# Nanobody design against a DUF3224 domain-containing protein

## The starting design

The starting design was a 120-residue nanobody (VHH) modelled against a DUF3224 domain-containing protein from Actinomycetota. Every structure and binding effect described here was computed rather than measured.

Target sequence: MGSGTMTTLEWQETTWDGRPAADVAAPKMTVAADTATVAGEIEGEVADRWLMTYAADGTARFVGLSTVTGTVAGRTGTFVLRHTGRYDAEGLHTDFTVVAGSGTGELAGIGGDGGLAHTGIEGEPTRYTFDPRFT

Starting nanobody: EVQLVESGGGLVQAGGSLRLSCAASGFTFIINIMYWYRQAPGKEREWVAAIRRGGYAAYADSVKGRFTISRDNSKNTVYLQMNSLKPEDTAVYYCNVHVPRAILVYDKYWGQGTQVTVSS

Predicted complex (target, then binder):
Amino acid sequence: MGSGTMTTLEWQETTWDGRPAADVAAPKMTVAADTATVAGEIEGEVADRWLMTYAADGTARFVGLSTVTGTVAGRTGTFVLRHTGRYDAEGLHTDFTVVAGSGTGELAGIGGDGGLAHTGIEGEPTRYTFDPRFT
Amino acid sequence: EVQLVESGGGLVQAGGSLRLSCAASGFTFIINIMYWYRQAPGKEREWVAAIRRGGYAAYADSVKGRFTISRDNSKNTVYLQMNSLKPEDTAVYYCNVHVPRAILVYDKYWGQGTQVTVSS
């Protein structure tokens, strides 16, 4: 099991009816898009899309997909992650799996599992774990 | 209305200790991160420490090992225990809380500050 960090470059989040998410009080439903650089076990870039539901207390649950472009264990290509996550008093957390059949290039056949965590403290990096499997 | 009131500042000799407190009121959000910042005369405000409701804490390198942030959620109060104080720690110390409106967007509330002066 490897690990690393992600650095978000751009984040946009809007309600399903098109308003900026920050302008609408919870409870709310949102969609978000972001890009990030990723380092460590994975070296490359990520593009993400998220669907989120916020409860009235400001906690959230969400699902997402990531496209990863980069290198894992010396193999270069692309793959897709599927996330399930939550945002609560312990910060932001996801569990993810590699979408079967999504690997390209030298990452053809990649599988695996992992997770993301962020503490909620401004300036700290997003950290991930990843246990890749190759067939 | 969110209000933050700092206390516990004062004059102390180098090597001494102070404990700052910040009483927060006017919010019930379950996600909030409480911060201490400081600003020395003629300098920019700088981050000192942060603690989230669940207790995870982080510190600026300049204060690690000397300062401890803690919180009492039942009193909605955050503390900064400052040990081994140096003249360089002289500043106005501000309590600050971040309350998220969305991912990566926060309402930020500031206290009025409390003066800490460390004499050599």

Numbering is sequential along each chain, not by an antibody scheme. The binder's CDR3 lay across the target's strands, with Ile103 against target Trp11, Met52, Tyr87 and Leu92, while Arg101, Ala102 and Val105 rested on the helix bearing target Ala21 and Ala22. In CDR1, Ile30 and Ile31 covered target Asp57, Thr59, Tyr87 and Asp88. CDR2 faced the target loops around Glu90 and from Thr119 to Glu124.

Mutations are all in the binder. Each trial was compared with the parent sequence, the best design up to that point.

## CDR2 and the loops around it

Trial 1 combined Ala50Leu, Arg52Tyr, Ala102His and Tyr106Phe, and the predicted effect was strongly negative. No reliable pose emerged. In the parent, Ala50 had touched target Ile121 and Arg52 had formed a salt bridge with target Glu90. Crowding and the lost charge were plausible causes, but no single mutation could be blamed.

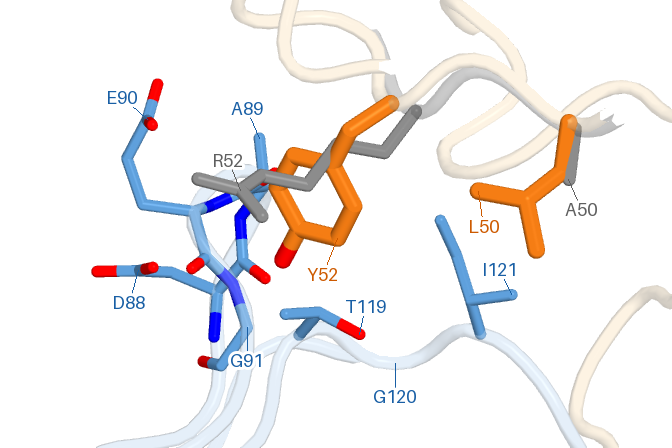
Arg52Tyr and Ala50Leu laid onto the parent's pose near target Glu90 and Ile121, with old side chains gray, new ones orange and target residues blue. Here and below, any dashes link polar atoms that lie close in one sampled model; the description keeps to bonds found in a majority of the models.

With Gly54Ala, Tyr56Arg, Arg101Leu and Tyr106Asn, trial 2 came out far behind in the prediction, again without a dependable pose. The set removed the binder's Tyr56 ring from target Thr119, Ile121 and Glu124, and the Arg101 side chain from target Ala22. Either loss might have mattered.

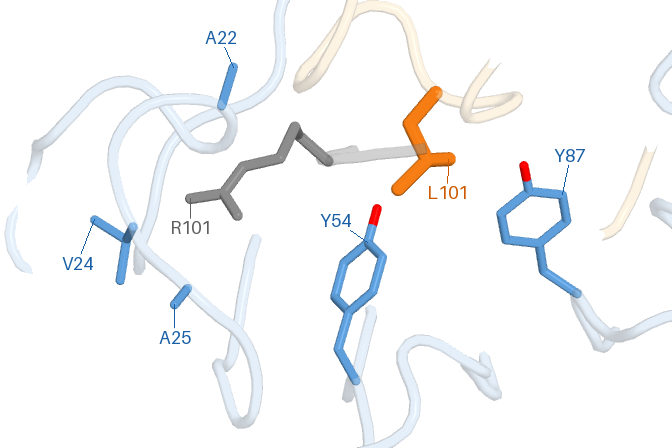
Arg101Leu laid onto the parent's pose near target Ala22, Val24 and Tyr54.

Trial 3, carrying Ile33His, Arg52Glu, Ile103Leu and Tyr106Trp, was predicted to bind much more weakly and could not be placed with confidence. Glu52 would have brought a negative charge toward target Glu90, and Leu103 would have reshaped a side chain nestled among hydrophobic target residues. These possibilities could not be separated.

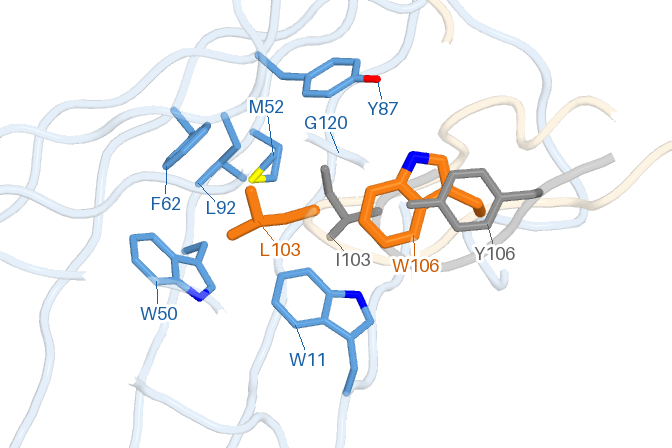
Ile103Leu and Tyr106Trp with target Trp11, Met52, Tyr87 and Leu92.

Tyr35Trp and Tyr56Val together had a large negative predicted effect in trial 4. Binder Tyr35 had hydrogen-bonded to the backbone of target Glu122, and Tyr56 to target Glu124, but neither replacement kept a stable contact. The binder shifted, with Ile31 leaving target Thr59 and Tyr87 for Asp57. The pair had apparently given up its hold on the Thr119 to Glu124 loop.

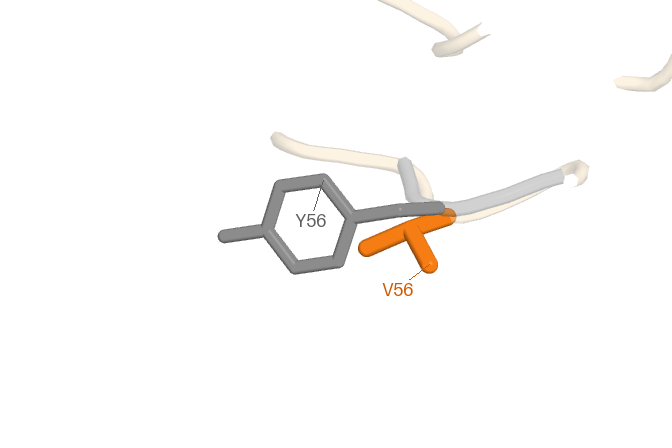
Tyr56Val with the old binder laid onto the new pose, where no target residue is near enough to be drawn.

## Individual contacts across the three CDRs

Ile30Phe, in trial 5, left the prediction essentially unchanged. The phenylalanine kept the CDR1 contacts with target Asp57 and Thr59 and also reached Ala89, whose backbone gained a hydrogen bond from binder Arg52. Extra hydrophobic bulk against this fairly polar patch seemed to offer little, and the mutation was not kept.

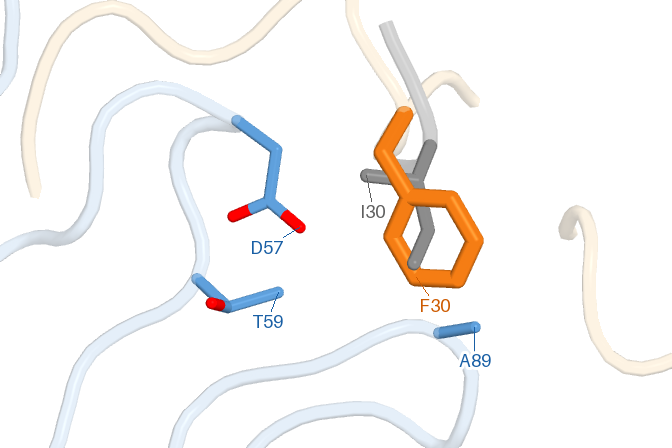
Ile30Phe beside target Asp57, Thr59 and Ala89.

Trial 6 made only Tyr56His and was predicted to bind far more weakly. Histidine still touched target Thr119 and hydrogen-bonded to Glu124, but no longer packed against Ile121 or Glu124. This suggested that the hydrogen bond alone was insufficient, and that the larger tyrosine ring mattered for the surface it covered.

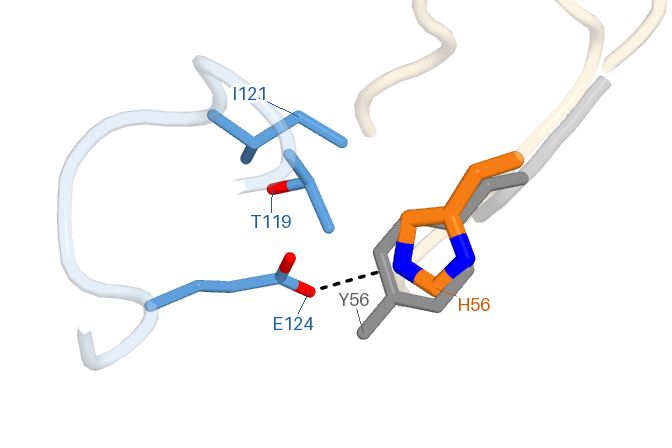
Tyr56His beside target Thr119, Ile121 and Glu124.

Trial 7 paired Ala102Thr with Tyr106Lys in CDR3 and came out ahead in the prediction. Alanine had touched only target Ala21, whereas the branched threonine also reached Glu13 and Ala22. Lys106, like the tyrosine before it, only grazed target Tyr87. Elsewhere, binder Ile33 and Arg52 settled against target Ile121, while Ile103 lost its contact with Trp11 and its backbone hydrogen bond to Glu13. Fuller packing at position 102 was a plausible explanation, although the mutations were not separated here. Both entered the parent sequence.

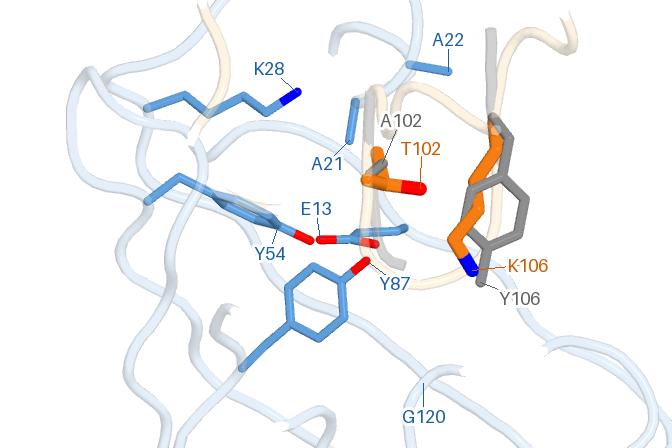
Ala102Thr and Tyr106Lys with target Glu13, Ala21, Ala22 and Tyr87.

## CDR2 between the target's Glu90 and Thr119 loops

The predicted effect of Arg52Gly in trial 8 was strongly negative. In the new parent, the arginine had hydrogen-bonded to the backbones of target Glu90 and Thr119 and lain against Glu90 and Ile121. Glycine, with no side chain, merely brushed target Ala89, which probably left CDR2 without an anchor between the two loops.

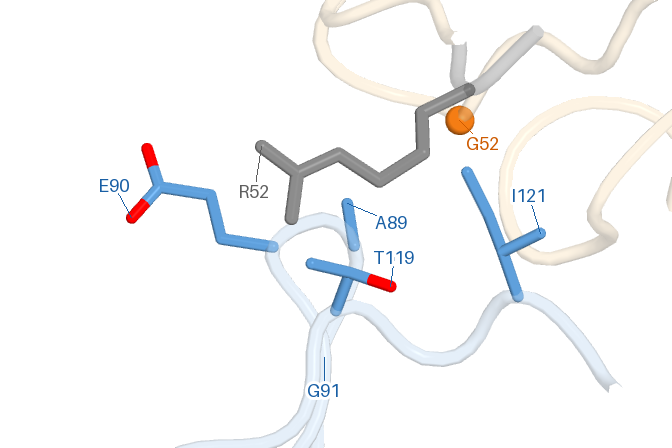
Arg52Gly near target Ala89, Glu90, Thr119 and Ile121.

Trial 9 tried Arg52Asn, which was predicted to bind more tightly. The asparagine kept the hydrogen bond to the target's Thr119 backbone and gave up the arginine's other contacts. Binder Gly54 gained a backbone-to-backbone hydrogen bond with target Ala89 and Ile31 returned to Thr59, though His98 lost a hydrogen bond to Glu122. Together with the glycine result, this implied that the site needed a hydrogen-bond donor more than a positive charge, and that a short one let CDR2 sit more snugly. Asn52 was carried forward.

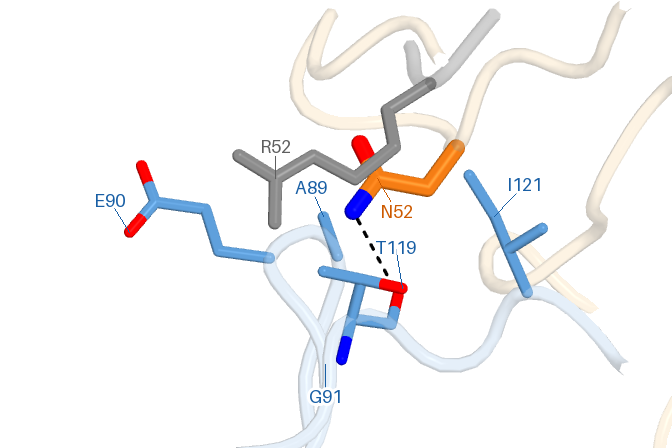
Arg52Asn near target Ala89, Glu90, Thr119 and Ile121.

## The CDR3 tip and target Trp11

Trial 10 combined Thr102Ala with Leu104Met and came out level in the prediction. Alanine lost target Glu13 but kept Ala21 and Ala22. Methionine lay against target Trp11 as leucine had, and binder Ile103 regained contact with that ring. Small losses and gains may have cancelled, and the parent sequence stayed as it was.

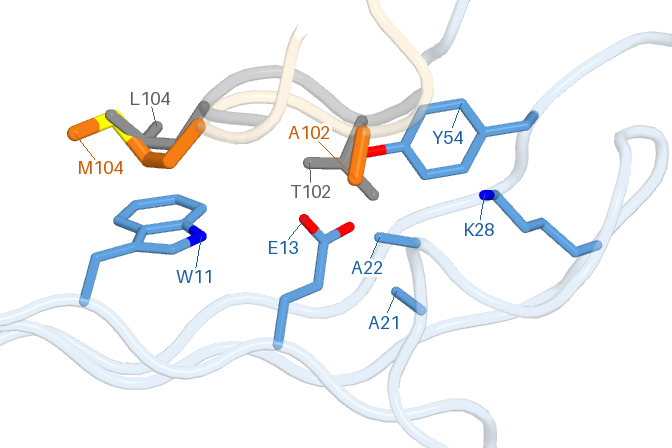
Thr102Ala and Leu104Met with target Trp11, Glu13, Ala21 and Ala22.

Leu104Pro put trial 11 far behind in the prediction. Proline made no lasting contact with target Trp11, and binder Arg101 lost its packing on Ala22 along with its hydrogen bonds to Ala22 and Lys28. Because proline restricts the backbone and lacks an amide hydrogen, it probably distorted the loop, which would explain damage several residues away.

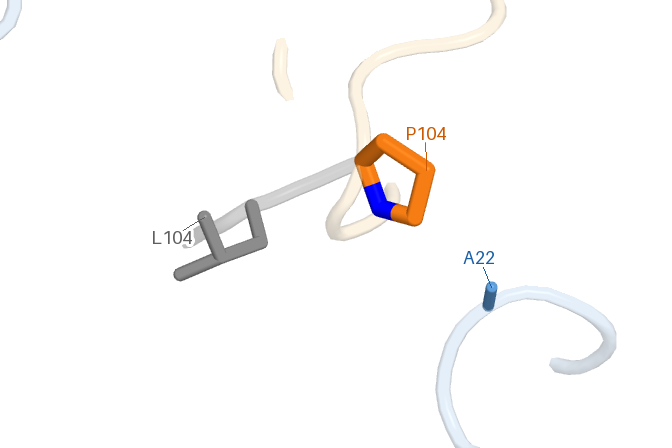
Leu104Pro near target Ala22, with the old binder laid onto the new pose.

## Around target Tyr87 and Ala89

Trial 12 introduced Phe29Ser, Ile30Asn, Asn32Asp and Pro100Ile, and the predicted effect was positive. In CDR1, Ser29 gave up the phenylalanine's contact with target Gly58, and Asn30 hydrogen-bonded to the Asp57 backbone without the isoleucine's packing. Asp32 touched and hydrogen-bonded to target Tyr87, where asparagine had made no consistent contact. In CDR3, Ile100 extended the proline's contact with target Tyr87 to Tyr54 and Gly58.

Binder Lys106 also gained hydrogen bonds to target Tyr87 and the Gly120 backbone, and Thr102 reached Tyr54, while Ile31 lost Thr59, Tyr87 and Asp88. Target Tyr87 thus had hydrophobic packing and polar partners, a likely good match for an aromatic ring bearing a hydroxyl. No mutation could be credited alone, and all four joined the parent sequence.

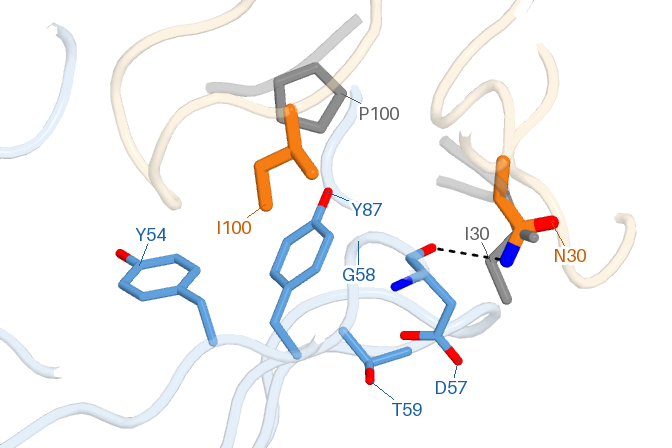
Pro100Ile and Ile30Asn with target Tyr54, Asp57, Gly58 and Tyr87.

With Asn52Tyr and Gly54Arg, trial 13 was predicted to bind much more weakly and yielded no trustworthy pose. The original binder residues had hydrogen-bonded to the backbones of target Thr119 and Ala89, respectively. Bulky replacements may have prevented that close approach, though either could have been responsible.

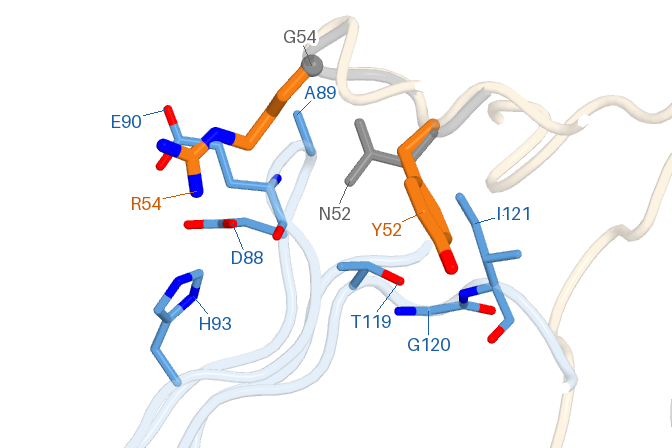
Asn52Tyr and Gly54Arg laid onto the parent's pose near target Ala89, Glu90 and Thr119.

## Beside the target's Ala21 helix and Glu122

In trial 14, Thr102Gly had a large negative predicted effect. Threonine had packed against target Glu13, Ala21, Ala22 and Tyr54, while glycine only skimmed Glu13 and Tyr54. Binder Ile103 regained target Trp11 but lost Phe62, Ile100 lost Gly58, and Lys106 lost its hydrogen bond to Tyr87. An unfilled space and a more flexible backbone probably loosened CDR3 as a whole.

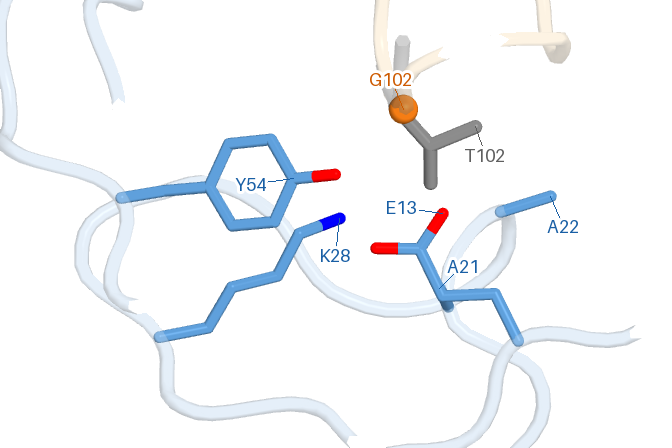
Thr102Gly near target Glu13, Ala21, Ala22 and Tyr54.

Tyr35Val made no appreciable difference to the prediction in trial 15 and was not adopted. The hydrogen bond to the target's Glu122 backbone disappeared, as did binder His98's packing against that residue. These contacts seemed dispensable here, hinting that trial 4 had suffered from losing Tyr56 or from the bulk of Trp35.

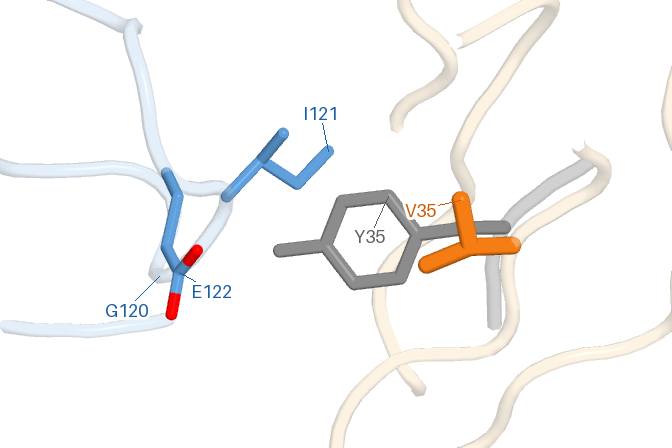
Tyr35Val near target Gly120, Ile121 and Glu122.

Trial 16 brought together His98Asp, Thr102Tyr, Val105Lys and Lys106Phe, and came out behind in the prediction. Tyr102 kept the threonine's contacts and added target Trp11. However, Asp98 placed a negative charge near target Glu122, Lys105 lost the valine's contact with Ala22, and Phe106 lay against Tyr87 without the lysine's hydrogen bonds. These costs plausibly outweighed any added packing, leaving the value of Tyr102 itself unknown.

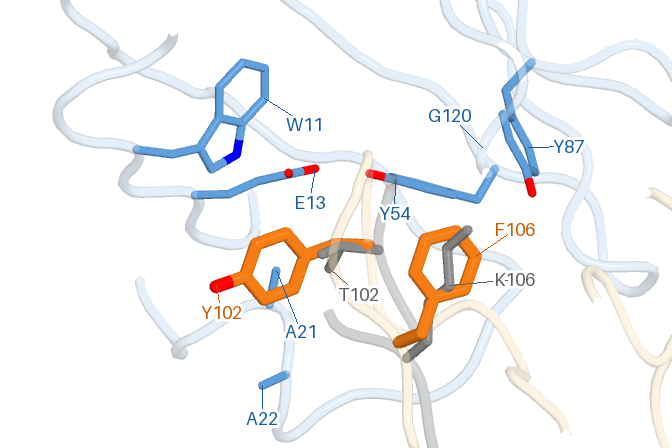
Thr102Tyr and Lys106Phe with target Trp11, Ala21, Ala22 and Tyr87.

Thr102Ala alone, in trial 17, was predicted to bind more weakly, though less drastically than glycine. Alanine made only glancing contact with the threonine's partners, and again binder Ile103 traded target Phe62 for Trp11 and Lys106 lost its bond to Tyr87. Threonine appeared to fill this spot better. The neutral result in trial 10 had come with Leu104Met and an earlier parent, and either difference might have masked the cost.

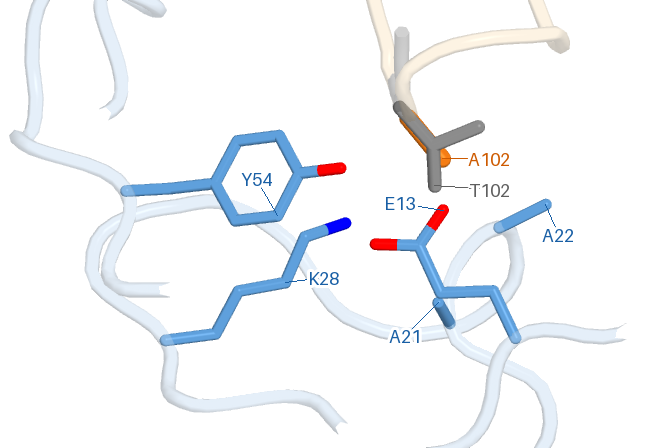
Thr102Ala near target Glu13, Ala21, Ala22 and Tyr54.

## The final design and what the target wants

The best design was the one from trial 12, carrying Phe29Ser, Ile30Asn, Asn32Asp, Arg52Asn, Pro100Ile, Ala102Thr and Tyr106Lys. It came out far ahead of the start in the prediction, with a confidently modelled interface.

Final nanobody: EVQLVESGGGLVQAGGSLRLSCAASGFTSNIDIMYWYRQAPGKEREWVAAINRGGYAAYADSVKGRFTISRDNSKNTVYLQMNSLKPEDTAVYYCNVHVIRTILVKDKYWGQGTQVTVSS

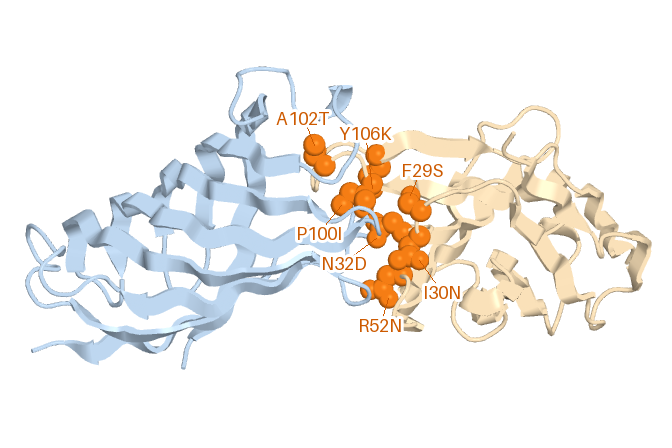
The final complex, with the target pale blue, the binder pale orange and side chains that differ from the start as orange spheres.

In CDR2, the predictions favored a short hydrogen-bond donor at position 52, as with asparagine facing the target's Thr119 backbone, and tyrosine at 56 covering target Thr119, Ile121 and Glu124. Binder Gly54 sat against the target's Ala89 backbone, but was never changed alone.

In CDR3, they favored threonine over alanine or glycine at 102, and a hydrophobic side chain such as leucine or methionine at 104, against target Trp11. Binder Ile103 occupied the patch formed by target Met52, Tyr54, Phe62, Tyr87 and Leu92, although its importance was inferred mainly from contacts. Around target Tyr87, the favored arrangement combined the hydrophobic Ile100 with hydrogen bonds from Asp32 and Lys106, each supported only as part of a group of mutations.

The predictions argued most clearly against glycine at binder positions 52 or 102, histidine at 56 and proline at 104. Combinations that crowded positions 50 to 54, or put acidic residues near target Glu90 or Glu122, also fared poorly. Enlarging position 30 to phenylalanine or trimming position 35 to valine made little predicted difference.